A glutamine on one of the target's helices stood out in the site, with a binder loop and several side chains of a binder helix gathered around it. The target was lysozyme from Edaphobacter paludis, possibly a single domain of it, and the binder was an 81-residue minibinder. The structures and the direction of each binding change came from computation, and none was checked by measurement.

Target sequence: MQQQSELEPTTHPPSGEAPASAFSYSDKGLALTKRFEGLRLAAYQDQSGIWTIGYGHTGPDVHQGLTITIAQADALLRSDTTRAAACVHRAVTTDIRQCHFDALVDFVFNLGCSRLIDSTLLRHVNAGEFELAAQQFLLWDHAGAAVVPGLLVRRQAEMAIFLSA

Starting binder: MSVNLRALVEREEAPAALVVLLLYVIRRGFIYSEVTIGKEGDRWYIEARGERIELSPSNFPERRRDAFRRVLEYVDAYLRR

Computed backbone of the complex, before any changes:
């Protein structure tokens, strides 16, 4: 019984709670991001003129005329969400569940790490106040001073994922 | 009398139990900030897009009914301010 691997059945919290660093973005989380980013296999310019491809991927690798496959789009998304996940790993200081992690990663992917860091949402998460944290998603429906209805639908989906377990 | 759900969520005093009502409306496909909750006599309702839906504890799983009652107390207190 001894130094039984902490990776064996006895090492998992009964409720699936663990430090944020124990989680990777799940297929449910990726589905959430895909739902709102949409898929484009040929590069296009967004409303700000930024070259974009796949599931919202941008960067110096995206230029006019670029095309990718679905598998390449999935790979870019997994890489791009790794950066958002790293933010969540650093920011969250309490044990959480996969559903909490996934919702927070989508939030960071869409709105940025600095917005999570400075948020009442994060304060509630780190205090273990998950139902109060869940409500905070709904308040993030603005781009600057303007309410953006599409952001609100995404915030509602994030809240629903956050509370799914 | 009635109140928009956004006004309820924005208050620092918003109770944790409010998620019961918020999930209910979100899962029915509403945008929460377009929903109002109101009371006529002892009957509670939500209203959105011209549609009114009566609320009672029986609309919620048994384990959520105490939380739902706390939501109604919170809304009732808000409406009486």
């Amino acid at each position: 019984m001894q130094q039984q691997s902490e990776l064996e059945p006895t090492t998992h919290p009964p409720s699936g709670e663990a430090p944020a660093s124990a989680f990777s973005y799940s297929d449910k989380g990726l589905a959430l991001t895909k739902r709102f980013e949409g898929l484009r296999l040929a590069a296009y310019q967004d409303q700000s003129g930024i070259w974009t491809i796949g599931y919202g991927h941008t960067g110096p690798d995206v230029h006019q005329g670029l095309t990718i496959t679905i598998a390449q789009a999935d790979a870019l998304l997994r890489s791009d969400t790794t950066r958002a996940a790293a933010c969540v790993h650093r920011a969250v200081t309490t044990d959480i569940r996969q559903c909490h992690f996934d919702a927070l990663v989508d939030f960071v992917f869409n709105l940025g790490c600095s917005r999570l860091i400075d948020s009442t949402l994060l304060r509630h998460v780190n205090a273990g106040e998950f139902e109060l944290a869940a409500q905070q998603f709904l308040l993030w429906d603005h781009a600057g001073a303007a309410v953006v209805p599409g952001l609100l639908v995404r915030r509602q989906a994030e809240m629903a994922i956050f509370l799914s377990a | 009398m009635s109140v928009n759900l956004r006004a309820l969520v924005e208050r620092e005093e918003a109770p944790a139990a409010l998620v019961v009502l918020l999930l209910y409306v979100i899962r029915r496909g509403f945008i929460y900030s377009e929903v109002t909750i109101g009371k006529e006599g002892d009957r509670w309702y939500i209203e959105a897009r011209g549609e009114r839906i009566e609320l009672s504890p029986s609309n919620f799983p048994e384990r959520r009914r105490d939380a739902f009652r706390r939501v109604l107390e919170y809304v009732d207190a808000y409406l009486r301010r």

That glutamine, Q135, lay on a largely helical surface with the target's L132, L138, L139, L152, Q156, M159, A160 and L163. The binder laid its second helix across this patch. The loop before that helix hydrogen-bonded to Q135, the loop after it to Q156, and the first helix reached the target's L139 and D141.

## Trial 1: V19L/I26E

Both substitutions fell in the binder's second helix, where V19 sat among the target's E131, Q135, M159 and L163, and I26 rested against Q156. Built from the starting design, the variant was predicted to be much the weaker binder. It had no reliable placement on the target. Leucine may have crowded the valine's niche, or the new charge may have been unwelcome; this trial alone could not tell.

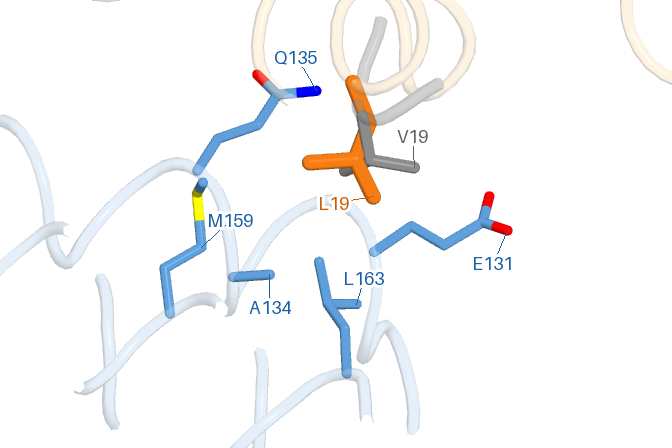
V19L near the target's E131, Q135, M159 and L163, with the old side chain gray, the new one orange and target residues blue. Dashes in these pictures mark polar contacts in a single prediction; only those that persist from model to model count as bonds in the text.

## Trial 2: L18V/F30H

The binder's L18 leaned on the target's Q135, while F30, in the loop after the second helix, hydrogen-bonded to Q156 through its backbone. The pair produced far weaker predicted binding, with no convincing pose. Valine shortens the reach and suits helices less well, and histidine makes the ring more polar, but either could have been responsible.

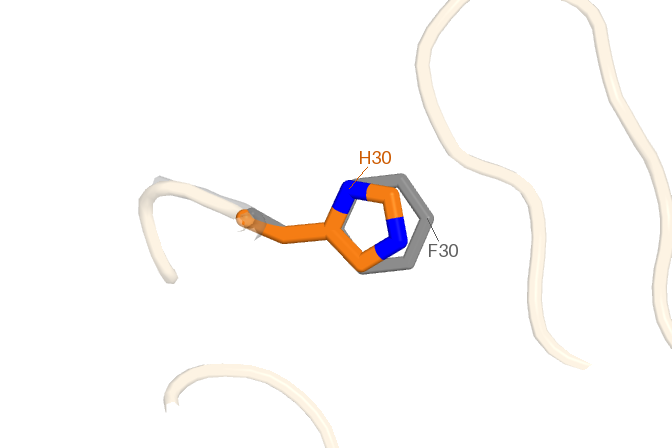
F30H, with the variant laid onto the earlier pose and no target residue close enough to draw.

## Trial 3: L18H

Here only the binder's L18, the leucine against the target's Q135, was replaced. The variant was predicted to bind much more loosely than the starting design. Histidine only grazed Q135, suggesting that a flat, polar ring could not cover the glutamine's side chain as leucine had.

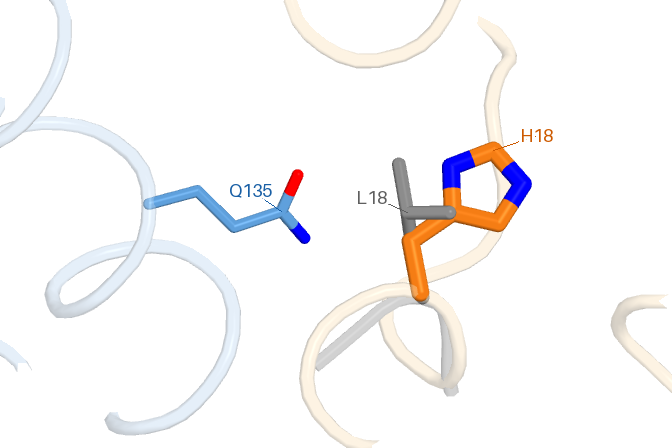
L18H beside the target's Q135.

## Trial 4: I26E

The binder's I26, which met the target's Q156, became glutamate with no accompanying change. When this was modeled, the complex was stabilized, and the variant became the current lead.

E26 kept the Q156 contact and reached the target's A160. Nearby, the binder's I31 gained V153 and Y32 settled against Q156, although V19 lost M159. A longer side chain with a polar tip plausibly suited the glutamine's surroundings better. The result also cast suspicion on V19L in the first trial.

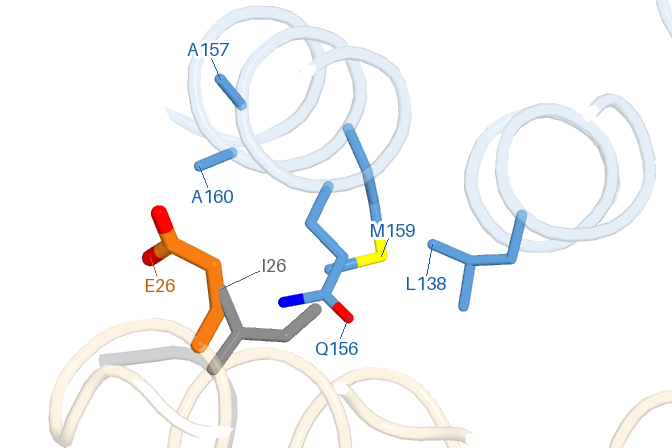
I26E near the target's Q156, M159 and A160.

## Trial 5: F30Y/Y32F

These loop substitutions added a hydroxyl to one ring and removed it from another. The binder's F30 and Y32 both made backbone hydrogen bonds to the target's Q156; Y32 also lay against L138, L152 and Q156 and hydrogen-bonded to the L138 backbone. Predicted binding was higher, and both substitutions were carried forward.

The bonds to Q156 survived, and F32 kept the ring's packing while giving up the bond to L138. That bond was apparently dispensable, though the contacts explained neither the gain nor which substitution supplied it.

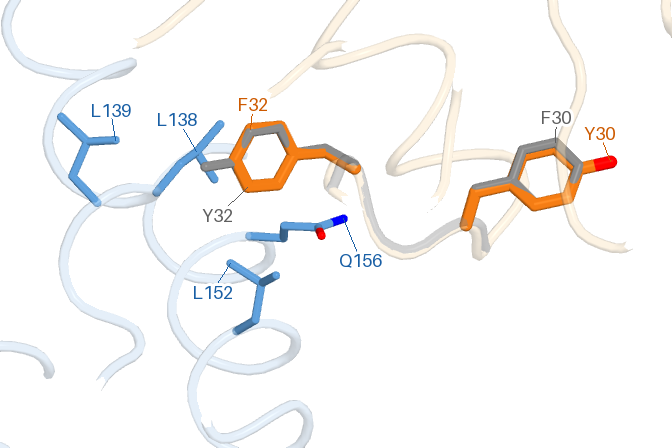
F30Y/Y32F with the target's L138, L139, L152 and Q156.

## Trial 6: E10K/P15I/F32L

The binder's E10, in the first helix, only brushed the target's L139. P15 made a backbone hydrogen bond to Q135, and F32 lay against L138, L152 and Q156. The triple mutant was expected to bind far less avidly than the current lead.

The binder adopted a different pose. I15 now met Q156, M159 and A160, L32 moved to E131 and Q135, and K10 had no lasting contact. The two loops had roughly traded ends of the site, perhaps because the rigid proline and the aromatic ring were removed together.

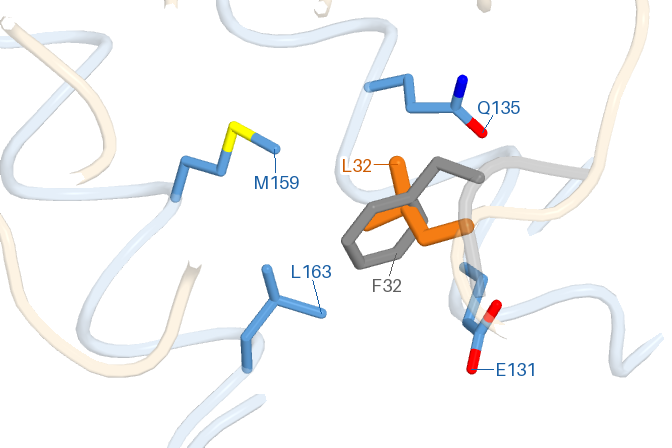
F32L near the target's E131, Q135, M159 and L163, with the old binder laid onto the new pose.

## Trial 7: E26T/F32W/R63E

The binder's E26 touched the target's Q156 and A160, F32 covered L138, L152 and Q156, and R63, in the third helix, had no consistent target contact. This variant was computed to be the stronger binder and took over as the current lead.

T26 hydrogen-bonded to Q156. W32 kept L138 and Q156, including the backbone bond, but not L152, and E63 stayed clear of the target. The binder's L23 lost A160, and I31 lost V153. The new hydrogen bond or the broader ring may have outweighed those losses, but no substitution was tested alone.

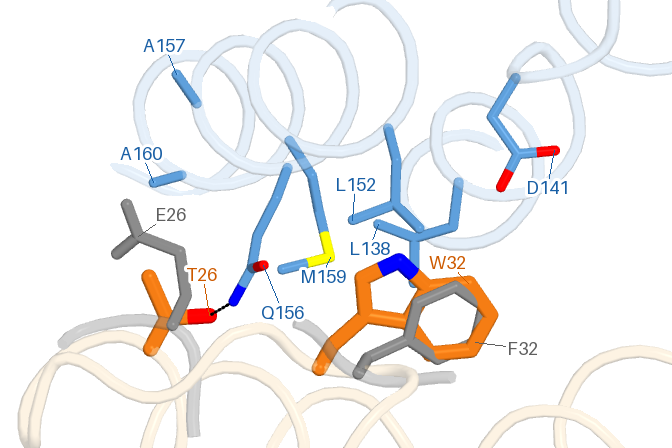
E26T/F32W with the target's L138, L152, Q156 and A160.

## Trial 8: A14I/I31D/W32F

In the binder's loops, A14 lightly touched the target's L132 and Q135, I31 rested on L152, and W32 lay against L138 and Q156. Together the substitutions gave much weaker predicted binding, and no pose could be trusted. Phenylalanine had served at position 32 before, so a carboxylate facing L152 or extra bulk at position 14 seemed the likelier cause.

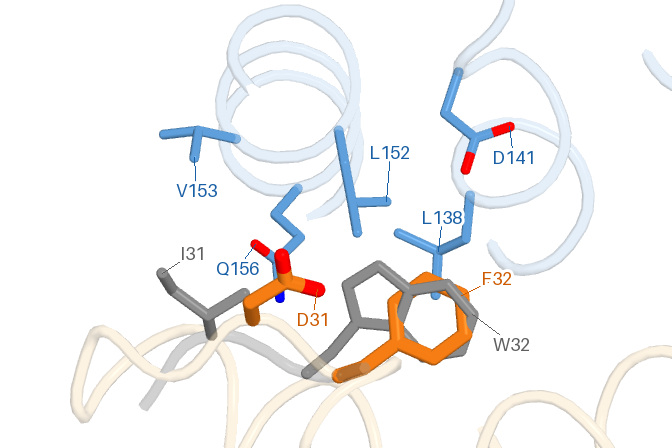
I31D/W32F near the target's L138, L152, V153 and Q156.

## Trial 9: L18F/L23I

Two leucines of the binder's second helix were changed: L18, against the target's Q135, and L23, against L163. The variant was predicted to bind far more loosely than the current lead, and its position was uncertain. Both replacements were hydrophobic, so shape probably mattered. A ring at position 18 echoed L18H, though branching close to the backbone at position 23 could also have contributed.

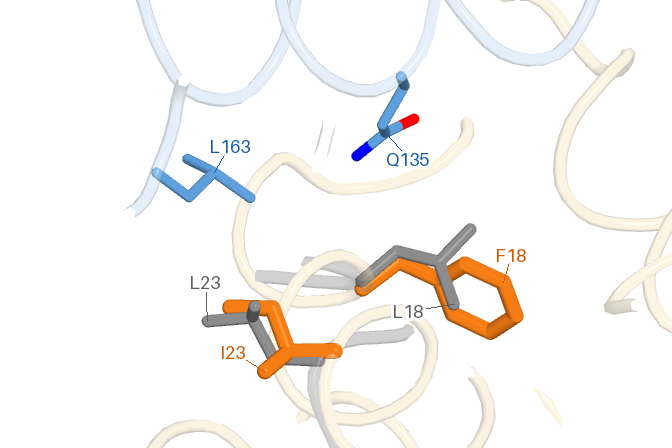
L18F/L23I with the target's Q135 and L163.

## Trial 10: L22V

The binder's L22 sat mid-interface on the second helix, between the target's Q135, L138 and M159. With valine modeled there, the complex was strongly destabilized and had no dependable arrangement. The shorter side chain probably left a gap where leucine had bridged those residues.

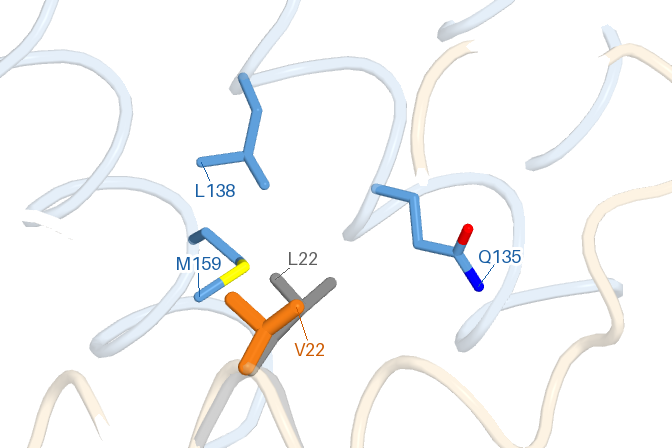
L22V with the target's Q135, L138 and M159, the variant laid onto the earlier pose.

## Trial 11: A16D/V19I

Early in the binder's second helix, A16 lay against the target's L132, and V19 against E131, Q135 and L163. Predicted binding was much lower, with no clear docking position. Aspartate would have put charge against a leucine and near the acidic E131. Isoleucine, like leucine earlier, may have overfilled the valine's space, but neither enlargement was tested alone.

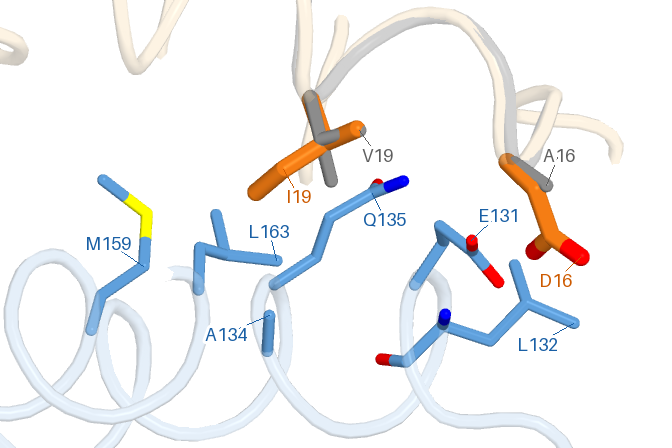
A16D/V19I near the target's E131, L132, Q135 and L163, the variant laid onto the earlier pose.

## Trial 12: L22M/L23F

These neighbors in the binder's second helix covered the target's Q135, L138 and M159 (from L22) and L163 (from L23). The mutant was expected to bind much less avidly than the current lead. No credible pose emerged. A flexible chain beside a bulky ring may have kept the helix from seating, although their effects were not separated here.

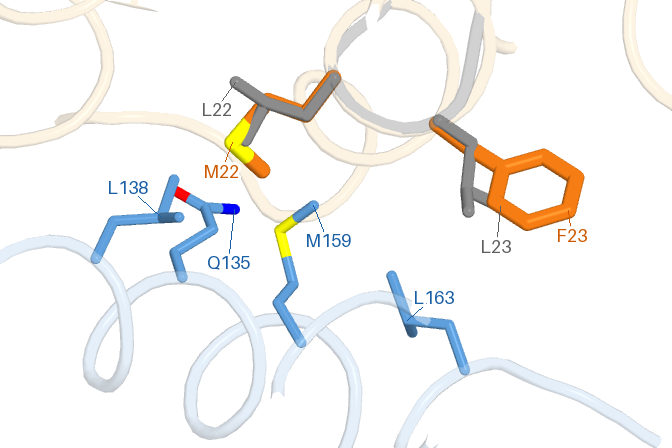
L22M/L23F with the target's Q135, L138, M159 and L163, the variant laid onto the earlier pose.

## Trial 13: P15R

The binder's P15, just ahead of the second helix, hydrogen-bonded through its backbone to the target's Q135. The arginine variant was predicted to be by far the weaker binder, and could not be placed reliably. Arginine has a backbone carbonyl too, so proline's role was probably to hold the loop in shape. That would also fit the rearrangement seen when P15I was among the substitutions.

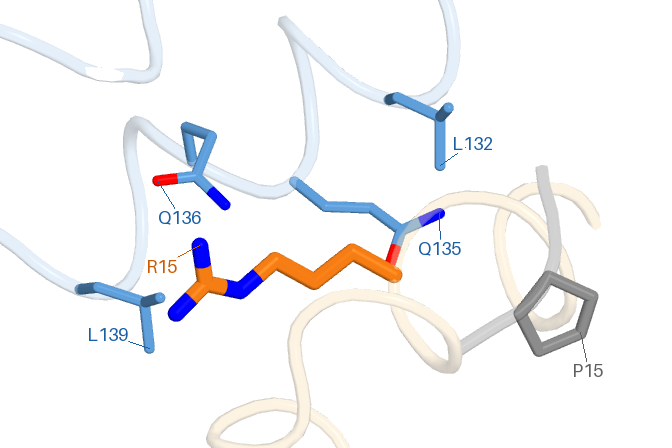
P15R near the target's L132, Q135 and L139, the variant laid onto the earlier pose.

## Trial 14: L22M

Methionine alone now replaced the binder's L22, which touched the target's Q135, L138 and M159. It produced much weaker predicted binding.

M22 retained L138 and M159 but lost Q135. The binder's A16 gained a backbone hydrogen bond to Q135 and W32 regained L152, yet these did not compensate. Taken with L22V, this suggested that the spot needed both leucine's reach and its branched tip.

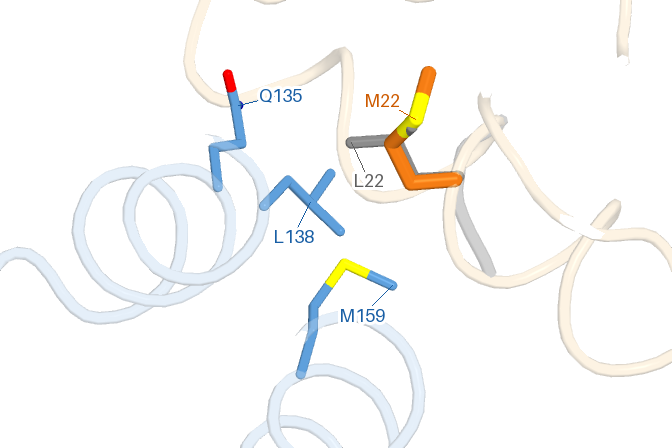
L22M with the target's Q135, L138 and M159.

## Trial 15: R6E

R6, in the binder's first helix, formed a salt bridge with D141 in a target loop. With the charge reversed, the binder was predicted to hold on far more loosely, and its pose became unreliable. An attraction had most likely turned into repulsion between carboxylates.

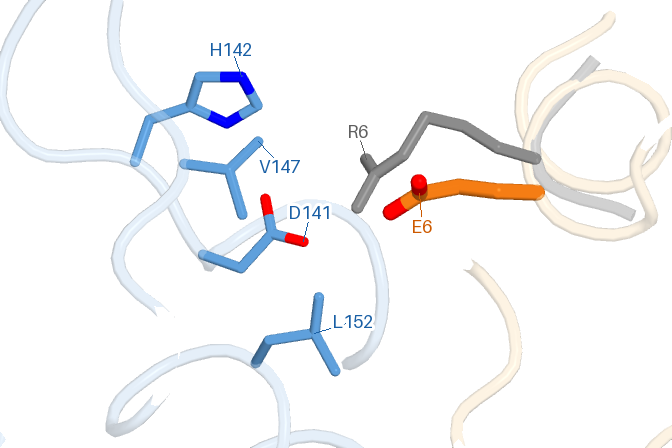
R6E near the target's D141, H142 and V147, the variant laid onto the earlier pose.

## What the target wants

The best design was the one from trial 7, carrying I26T/F30Y/Y32W/R63E relative to the start. Its predicted binding was far better than the starting design's, and its interface was modeled with confidence.

Final binder: MSVNLRALVEREEAPAALVVLLLYVTRRGYIWSEVTIGKEGDRWYIEARGERIELSPSNFPEERRDAFRRVLEYVDAYLRR

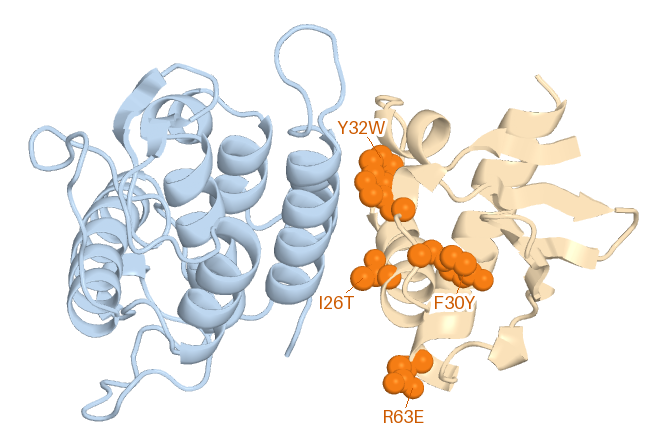
The final complex, with the target pale blue, the binder pale orange and the side chains that differ from the start as orange spheres.

The predictions favored a closely fitted aliphatic face on the binder's second helix. The clearest preferences were leucine at position 18, against the target's Q135, and at position 22, between Q135, L138 and M159. Keeping the binder's A16, V19, L23 and I31 also looked prudent, although they were changed only in combinations. Proline was favored at position 15, and arginine at position 6 opposite the target's D141.

The room for improvement lay around the target's Q156. There the predictions favored a polar residue at binder position 26, with threonine able to hydrogen-bond, and aromatic residues at 30 and 32 whose backbones bonded to the same glutamine. They argued against an acid facing D141, loss of the proline and reshaping of the central leucines, even with other hydrophobic residues. More tentatively, they also argued against charge beside the target's L132 or L152.